What is the target? It is the transposon-encoded protein TnpV from Eubacterium uniforme, and the sequence used here may be one domain of it.

Target sequence: MGQVGKYGLLWLNYMKENHKERYRLLWRIGRLYKVACQVHEEAWEMLDEIMEKRLAKHLPEDPSSTMKMWRLREEAKQIGEEMVLRDVVYRSR

Where does the binder sit? It covers a site made of the target's flexible start (Met1 to Gly5) and faces of its helices, including Leu9, Leu12, Arg24, Trp27, Arg28 and Tyr33. The site mixes exposed greasy and aromatic side chains with many positive charges. The binder is a 93-residue minibinder, and this is its starting sequence.

Starting binder: DEEDDEEEEEEESESDLKRNFRSLAYELLKAVKNSSSAGSDPLYEKAQSIMKKANDLLSAIDDNDDPDEDDLDKLEEAQDNMLSFLSFIYERN

In silico complex, binder last:
């Protein structure tokens, strides 16, 4: 079952503010929700891929350290979310 | 879309709006439950009120062969209300 999620909502707001005619067209033909759900899924897939690649590249000096692993994951998430917003979410569809 | 029934062709695009409303209502309820530690939270009452209005609109359209422009405008407003509330819930988390 698909969901809009936070990335789908961000995309919806982006379309409403910047591409209003396209936004209403997509809604009227019944595709707005589907596209928002697709944005959400694409965003999470890209974020997962980015995090996996960054975690694999940045070998921890002490892999048993929970605090260092948590910091690494938070950094990867922040970087990944910035890229996802730019490349997937803030785009007309 | 996951359903027990067989999927039909794109000719059922009008029923896609109804399916989308039910999926969005489900997502809203799930988001409220994840945000609230208690079932009597005022957010839960607001979610139920919004969903009741959407359900009433869907029931009225079920009696029509083909939704007209006024019905589509009412559905769009109802969906926007659900999306706005969902966004509010996600921003609190």
């Amino acid at each position: 079952m698909g969901q809009v999620g936070k990335y789908g909502l961000l995309w919806l707001n982006y379309m409403k503010e910047n591409h209003k005619e396209r936004y209403r067209l997509l809604w009227r033909i019944g595709r707005l929700y589907k596209v928002a759900c697709q944005v959400h899924e694409e965003a999470w897939e890209m974020l997962d891929e980015i995090m996996e690649k960054r975690l694999a590249k940045h070998l921890p000096e002490d892999p048993s350290s929970t605090m260092k692993m948590w910091r690494l994951r938070e950094e990867a998430k922040q970087i990944g979310e910035e890229m996802v917003l730019r490349d997937v979410v803030y785009r007309s569809r | 879309d996951e359903e027990d029934d067989e999927e039909e062709e794109e000719e059922e695009s009008e029923s896609d709006l109804k399916r989308n409303f039910r999926s969005l209502a489900y997502e809203l309820l799930k988001a409220v439950k994840n945000s609230s530690s208690a079932g009597s939270d005022p957010l839960y009452e607001k979610a139920q009120s919004i969903m009741k209005k959407a359900n009433d609109l869907l029931s009225a359209i079920d009696d029509n062969d083909d939704p007209d422009e006024d019905d589509l405008d009412k559905l769009e407003e109802a969906q926007d209300n659900m999306l706005s509330f969902l966004s509010f819930i996600y921003e609190r988390n």

Which parts of the binder touch the target? Two helices do. On helix 2, Asn20, Ser23 and Leu24 lie against the target's Tyr33, while Glu27 reaches the target's first residues. On helix 4, Glu69, Asp73 and Glu76 pair with target arginines, Leu72 and Leu75 cover Trp27, and Leu83, Leu86 and Tyr90 continue along Leu9. Structures and binding outcomes alike are computed, not measured, so each effect below is a prediction. Each mutant is compared with the baseline, the best design so far, and replaces it only if it is predicted to bind better.

Does phenylalanine in place of Lys30, together with glutamate in place of Tyr90, make this binder a better binder? Lys30, on helix 2, only grazes the target's Gln3. Tyr90, near the end of helix 4, rests on the target's Gly5, Lys6 and Leu9.

Result: No, a far worse one is predicted, and the baseline stays. The model finds no reliable placement for this mutant, so there are no new contacts to read. A likely factor is that glutamate lacks the ring that tyrosine lays against Leu9, though the two substitutions are not separated.

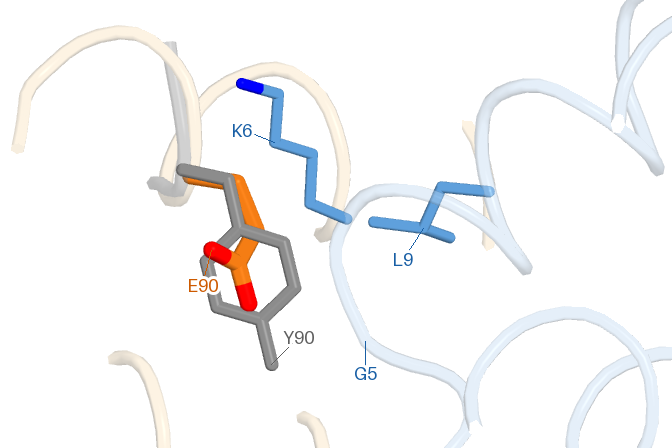
Glutamate in place of the binder's Tyr90, with the old side chain in gray, the new one in orange and the target's Gly5, Lys6 and Leu9 in blue. Only one of the repeated predictions is pictured each time, with dashes for its possible hydrogen bonds; the text follows the consensus of the predictions, so the two can differ.

Is it true that asparagine in place of Ser23, with tyrosine in place of Leu72, would leave binding to the target unaffected? Ser23 touches the target's Tyr33 from helix 2, and Leu72 covers the target's Trp27 from helix 4.

Result: No, binding is predicted to rise, and this mutant becomes the baseline. Asn23 still touches Tyr33. Tyr72 keeps Trp27 and adds Arg28, while the neighboring Asp73 gives up its salt bridge with Arg28. An aromatic ring plausibly suits a surface made of tryptophan and arginine, but the pair is scored together.

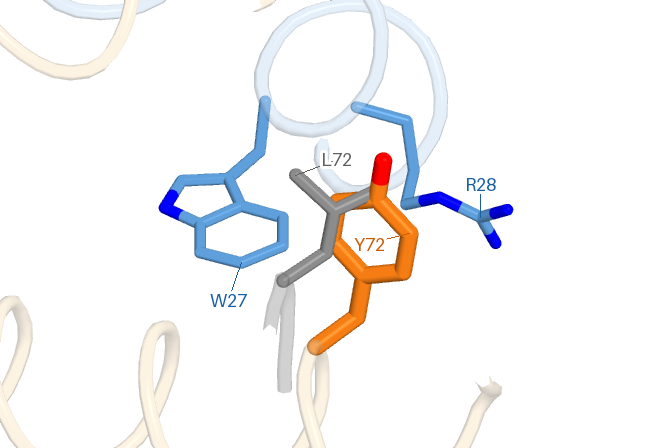
Tyrosine in place of the binder's Leu72, shown with the target's Trp27 and Arg28.

Would the mutant with valine in place of Asn20 and methionine in place of Leu24 be preferred over the baseline for engaging the target? Both old residues sit on helix 2 facing the target's Tyr33. Asn20 packs against it, and Leu24 now makes only slight contact.

Result: No, the baseline is predicted to bind far better, and it stays. The mutant's modelled complex is too uncertain to show new contacts. Valine cannot hydrogen-bond through its side chain, which may matter beside exposed backbone, but the share of each substitution is unknown.

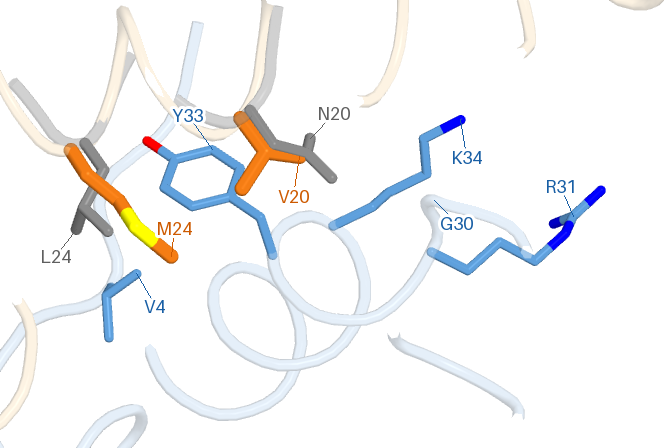
Valine in place of Asn20 and methionine in place of Leu24, laid onto the earlier design's pose, near the target's Val4, Gly30, Arg31, Tyr33 and Lys34.

Does glutamate in place of Tyr72 make this binder a better binder? In the baseline this tyrosine, on helix 4, packs on the target's Trp27 and Arg28.

Result: No, a worse one is predicted, and the baseline keeps its tyrosine. Glu72 forms a salt bridge with Arg28 and still touches Trp27. The new charge pair apparently does not repay the loss of the aromatic ring.

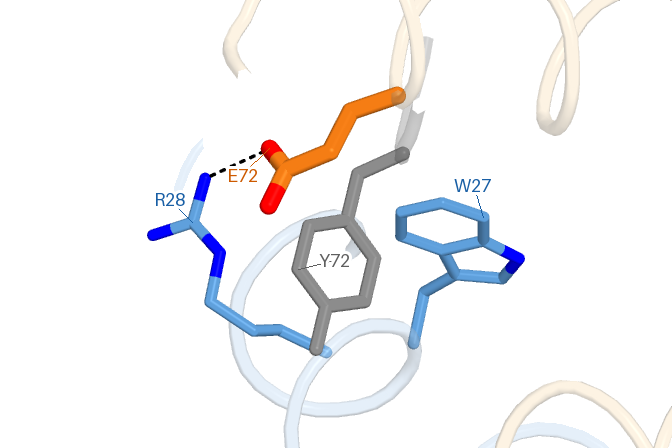
Glutamate in place of the binder's Tyr72, beside the target's Trp27 and Arg28.

Is it true that valine in place of Leu75, with leucine in place of Tyr90, would leave binding to the target unaffected? Both residues are on helix 4. Leu75 packs on the target's Trp27, and Tyr90 on Gly5, Lys6 and Leu9.

Result: No, binding is predicted to drop a long way, and the baseline is unchanged. No dependable pose comes out of the model. Both replacements are greasy but smaller, so lost contact area is a reasonable suspicion, with no way to say which position costs more.

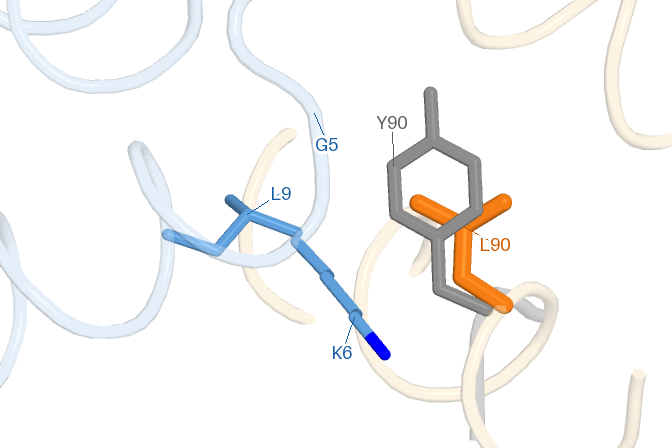
Leucine in place of the binder's Tyr90, laid onto the earlier design's pose, with the target's Gly5, Lys6 and Leu9.

Would the mutant with asparagine in place of Glu76 and proline in place of Leu83 be preferred over the baseline for engaging the target? On helix 4, Glu76 forms a salt bridge with the target's Arg24 and lies on Trp27. Leu83 packs on the target's Leu9 and Leu12.

Result: No, the baseline is predicted to bind far better, and it carries on. The mutant gives no trustworthy complex. Proline tends to break helices, and this one lies in the middle of an interface helix, so it is a strong suspect, although the lost charge at position 76 may contribute.

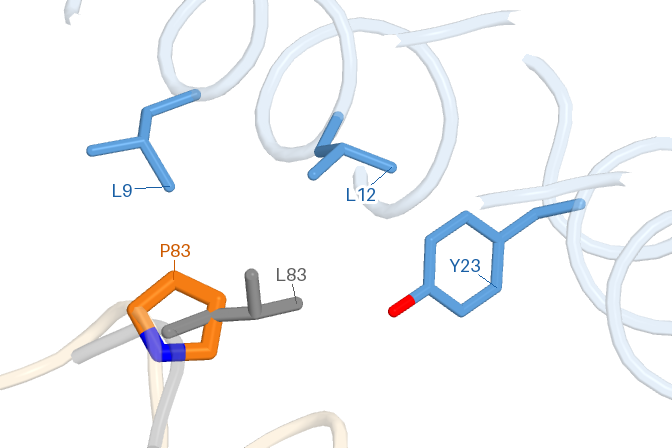
Proline in place of the binder's Leu83, laid onto the earlier design's pose, near the target's Leu9, Leu12 and Tyr23.

Does phenylalanine in place of Leu24 make this binder a better binder? Leu24, on helix 2, makes only slight contact with the target's Tyr33.

Result: Yes, it is predicted to, and this mutant becomes the baseline. Phe24 packs on the target's Val4, Leu12, Leu32 and Tyr33. Nearby, Asn20 moves from Tyr33's side chain to Gly30 and hydrogen-bonds to Tyr33's backbone, and Phe21 reaches Trp27, while Tyr90 loses Lys6. The larger aromatic side chain probably fills a greasy pocket that leucine leaves underused.

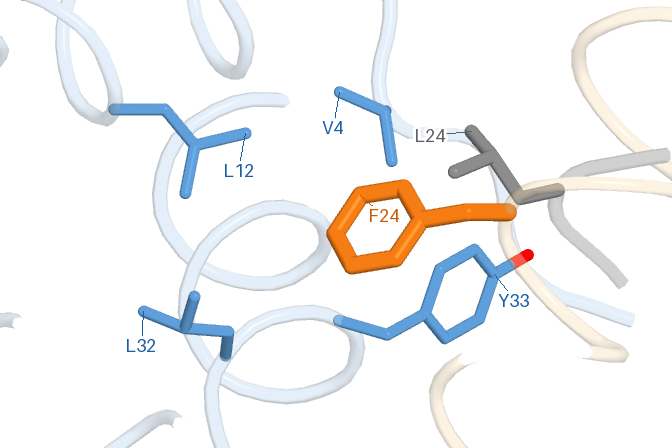
Phenylalanine in place of the binder's Leu24, among the target's Val4, Leu12, Leu32 and Tyr33.

Is it true that alanine in place of Phe24 would leave binding to the target unaffected? Phe24 is the residue that now packs on the target's Val4, Leu12, Leu32 and Tyr33.

Result: No, binding is predicted to drop sharply, and the baseline keeps Phe24. The model no longer settles on a believable complex. Alanine is too small to fill the space of a phenylalanine, and since this is the only substitution, the loss belongs to position 24.

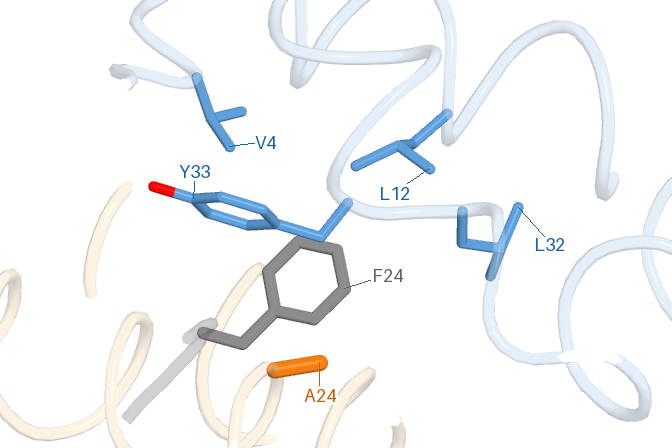
Alanine in place of the binder's Phe24, laid onto the earlier design's pose, with the target's Val4, Leu12, Leu32 and Tyr33.

Would the mutant with aspartate in place of Glu76 be preferred over the baseline for engaging the target? Glu76, on helix 4, forms salt bridges with the target's Lys20 and Arg24 and packs on Trp27.

Result: No, the baseline is predicted to bind better, and it stays. Asp76 pairs with Arg24 and Arg28 and hydrogen-bonds to Trp27, but loses Lys20. Asn20 gains contact with Trp27 as Tyr72 loses it. The charge is the same, so the shorter side chain and the rearrangement around Trp27 are the likely costs.

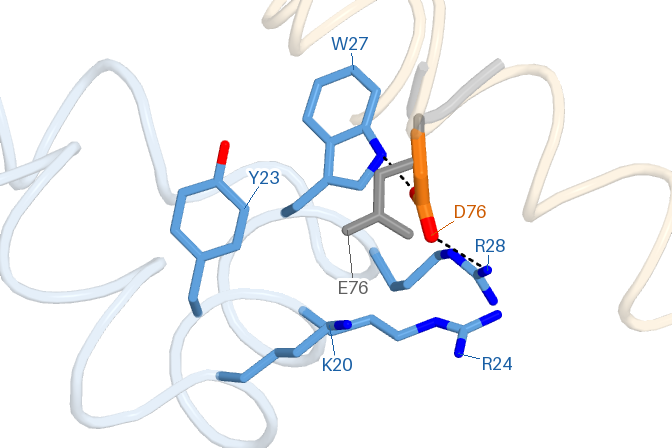
Aspartate in place of the binder's Glu76, with the target's Lys20, Tyr23, Arg24, Trp27 and Arg28.

Does aspartate in place of Glu2, along with leucine in place of Asn20, make this binder a better binder? Glu2 lies in the loose leading tail and has no lasting contact with the target. Asn20, on helix 2, packs on the target's Gly30 and hydrogen-bonds to the backbone of Tyr33.

Result: No, a far worse one is predicted, and the baseline holds. No pose is firm enough to interpret. Leucine cannot make the hydrogen bond that asparagine makes, which is the more plausible cause, since the tail change keeps its charge and touches nothing.

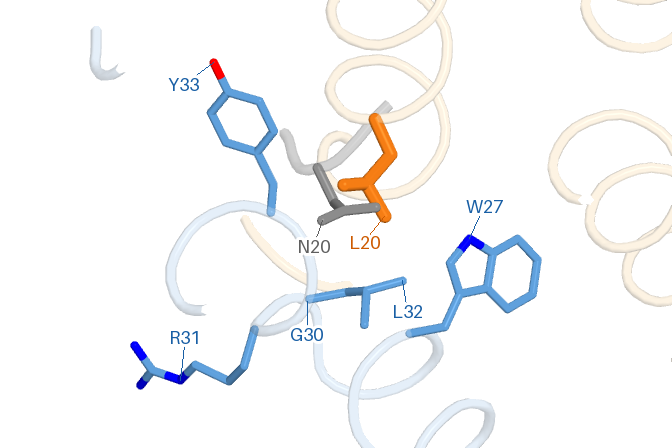
Leucine in place of the binder's Asn20, near the target's Trp27, Gly30, Arg31, Leu32 and Tyr33.

Is it true that asparagine in place of both Phe24 and Asp73 would leave binding to the target unaffected? Phe24 fills the greasy patch around the target's Leu12, Leu32 and Tyr33, also touching Val4. Asp73, on helix 4, forms a salt bridge with the target's Arg24.

Result: No, binding is predicted to fall heavily, and the baseline is kept. The modelled complex loses its certainty. A polar side chain is a poor match for the greasy patch, and a neutral one cannot form a salt bridge with Arg24; the two effects cannot be told apart here.

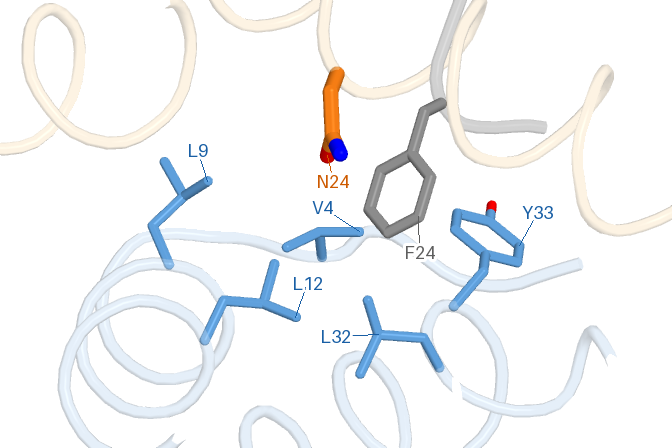
Asparagine in place of the binder's Phe24, among the target's Val4, Leu9, Leu12, Leu32 and Tyr33.

Would the mutant with glutamine in place of Tyr72 and tyrosine in place of Leu75 be preferred over the baseline for engaging the target? Both positions are on helix 4 and pack on the target's Trp27; Tyr72 also covers Arg28.

Result: No, the baseline is predicted to bind better, and it remains. Gln72 and Tyr75 both still touch Trp27, but contact with Arg28 is gone. Glu27 gains a hydrogen bond to Tyr33, and Glu76 now packs on Arg24. Moving the ring from 72 to 75 does not seem to make up for losing it at 72.

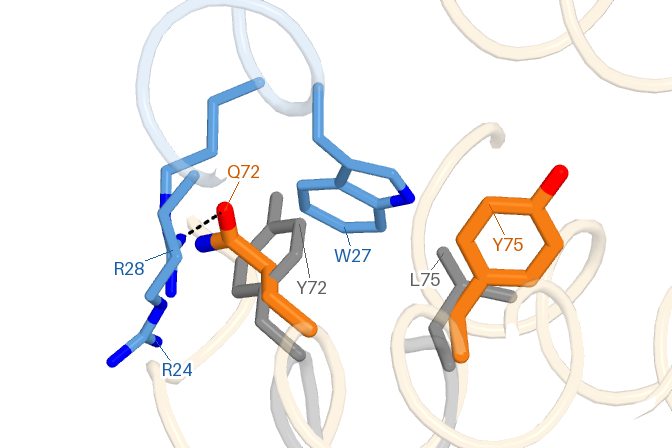
Glutamine in place of Tyr72 and tyrosine in place of Leu75, beside the target's Arg24, Trp27 and Arg28.

Does valine in place of Glu2, with aspartate in place of Glu69, make this binder a better binder? Glu2 is in the tail, without steady contact. Glu69, at the start of helix 4's contact face, forms a salt bridge with the target's Arg24.

Result: No, it is predicted to be about the same, so the baseline stays. Asp69 no longer holds Arg24, and Val2 touches nothing lasting, while Glu76 adds packing on Arg24. The salt bridge from position 69 looks dispensable, perhaps because other acids remain near that arginine.

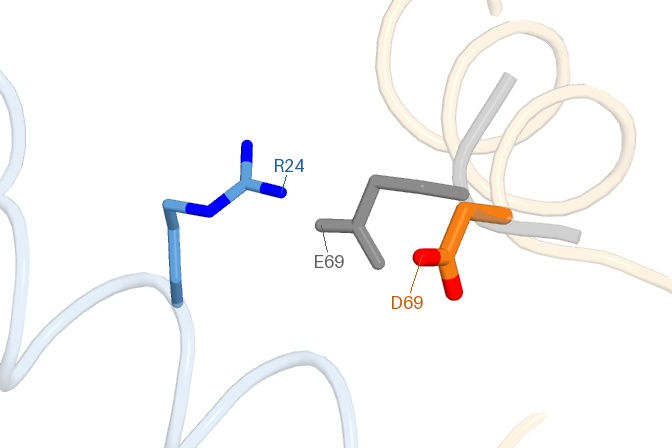
Aspartate in place of the binder's Glu69, with the target's Arg24.

Is it true that serine in place of Asn23 would leave binding to the target unaffected? Asn23, on helix 2, packs on the target's Tyr33.

Result: Yes, binding is predicted to be essentially unaffected, and the baseline keeps asparagine. Ser23 also packs on Tyr33. Asn20 gains a hydrogen bond to the backbone of Leu32, and Glu27 gains one to Tyr33. Either small polar residue seems to serve, which suggests that the earlier gain with Asn23 and Tyr72 owes more to the tyrosine.

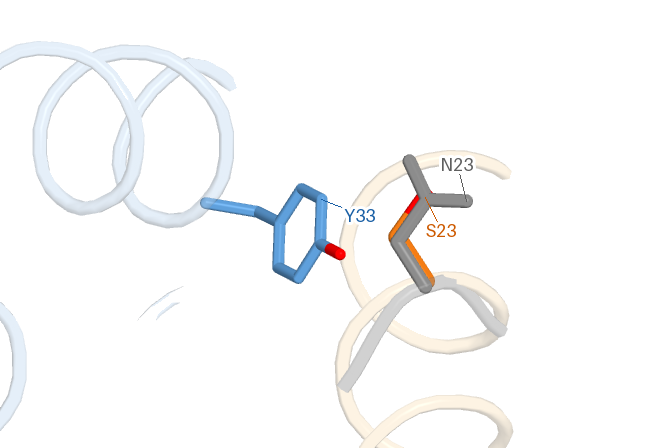
Serine in place of the binder's Asn23, beside the target's Tyr33.

Would the mutant with arginine in place of Asn20 and valine in place of Leu75 be preferred over the baseline for engaging the target? Asn20 packs on the target's Gly30 and hydrogen-bonds to Tyr33's backbone, and Leu75 packs on Trp27.

Result: No, the baseline is predicted to bind far better, and it stays. The model offers no convincing placement. Arginine is bulky and brings positive charge to a site already rich in it, a plausible problem, though the smaller valine may also contribute.

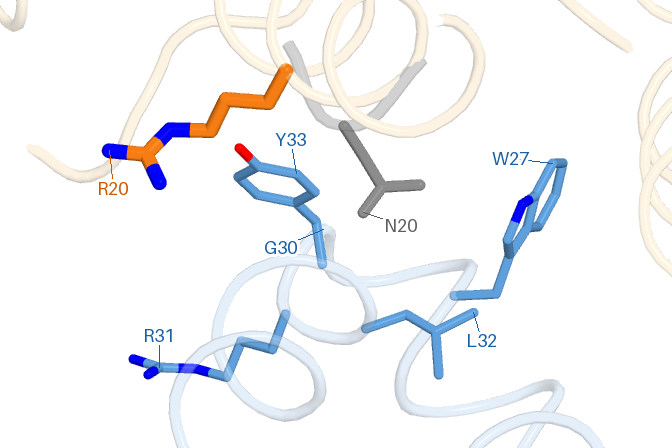
Arginine in place of the binder's Asn20, near the target's Trp27, Gly30, Arg31, Leu32 and Tyr33.

Does glutamate in place of Asp4, with asparagine in place of Ser87, make this binder a better binder? Asp4 sits in the tail, away from the target. Ser87, late on helix 4, just brushes the target's Leu9.

Result: Yes, a better one is predicted, and this mutant becomes the baseline. Asn87 packs on Leu9 and hydrogen-bonds to the target's Asn13, while Glu4 still makes no steady contact. Elsewhere, Glu76 packs on Arg24, Gln79 on Leu32 and Leu83 on Tyr23, while Phe24 loses Val4 and Tyr72 loses Trp27. Asparagine's longer polar side chain is the likelier source of the gain, though the pair is not separated.

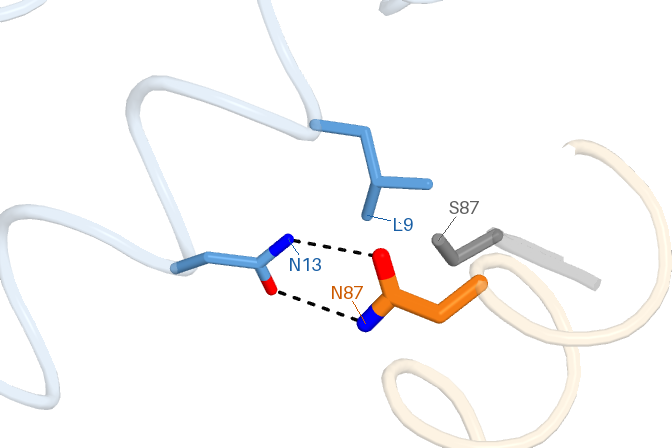
Asparagine in place of the binder's Ser87, with the target's Leu9 and Asn13.

Is it true that arginine in place of Phe24, with tryptophan in place of Glu27, would leave binding to the target unaffected? Both are on helix 2. Phe24 packs on the target's Leu12, Leu32 and Tyr33. Glu27 packs on Gln3 and Val4 and hydrogen-bonds to the backbone of Val4 and Gly5.

Result: No, binding is predicted to collapse, and the baseline stands. No pose can be relied on. Arginine puts a charge where a greasy ring sits, and tryptophan cannot replace glutamate's charge; either could be enough.

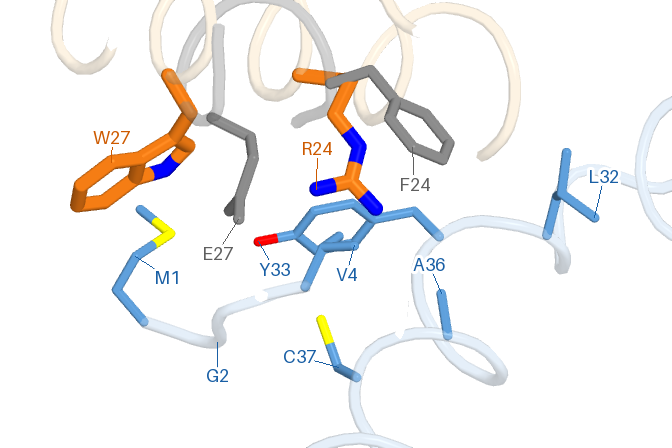
Arginine in place of Phe24 and tryptophan in place of Glu27, laid onto the earlier design's pose, near the target's Met1, Gly2, Val4, Leu32, Tyr33, Ala36 and Cys37.

Would the mutant with glutamate in place of Asp1 and glutamine in place of Glu27 be preferred over the baseline for engaging the target? Asp1 is in the tail and touches nothing steadily. Glu27 holds the target's first residues, packing on Gln3 and Val4 and hydrogen-bonding to the backbone of Val4 and Gly5.

Result: No, the baseline is predicted to bind better, and it is kept. Gln27 hydrogen-bonds to the backbone of Gly2 and Val4 and to Tyr33, and packs on Gln3, Val4 and Tyr33, but loses Gly5. Phe24 regains Val4, Tyr72 regains Trp27 and Leu83 regains Leu9, while Gln79 loses its packing on Trp27 and Leu32 and Leu83 loses Tyr23. These contacts do not clearly explain the drop; the lost negative charge is one possibility.

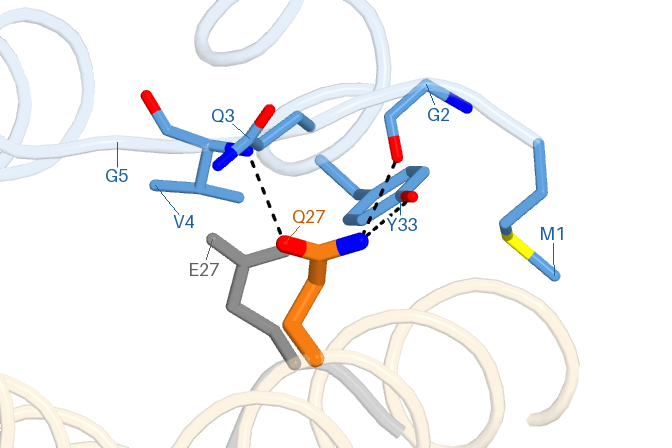
Glutamine in place of the binder's Glu27, with the target's Met1, Gly2, Gln3, Val4, Gly5 and Tyr33.

Which design is best overall? It is the baseline that carries Glu4, Asn23, Phe24, Tyr72 and Asn87, and it is predicted to bind far better than the starting design.

Final binder: DEEEDEEEEEEESESDLKRNFRNFAYELLKAVKNSSSAGSDPLYEKAQSIMKKANDLLSAIDDNDDPDEDDYDKLEEAQDNMLSFLNFIYERN

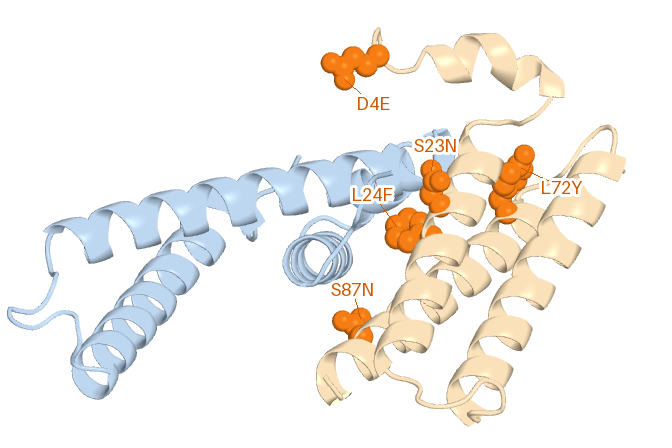
The whole final complex, with the target in pale blue, the binder in pale orange and the side chains that differ from the start as orange spheres.

What does this target want from a binder? The predictions favor two helices that together offer greasy, aromatic and acidic side chains. Position 24 is the clearest case: phenylalanine improves on leucine, and alanine alone undoes the complex, so a large aromatic residue belongs against Leu12, Leu32 and Tyr33. Position 72 favors tyrosine beside Trp27 and Arg28, since glutamate is worse even with a salt bridge.

Position 76 favors glutamate, whose length seems to matter as well as its charge near Arg24. Glutamate also looks best at 27, facing the target's first residues, but both changes there came with others. The same caution applies to asparagine at 20, where valine, leucine and arginine all accompany large losses, to leucine at 75 and 83, to tyrosine at 90, to aspartate at 73, and to the helpful asparagine at 87.

Where is there freedom? Position 23 accepts serine or asparagine, and position 69 appears to tolerate a shorter acid. What is best avoided? The predictions speak against shrinking or adding polarity at position 24 and against trading the tyrosine at 72 for a charge. With less certainty, they also warn against proline within helix 4 and added positive charge facing this arginine-rich site. Whether any of these designs truly binds remains unknown.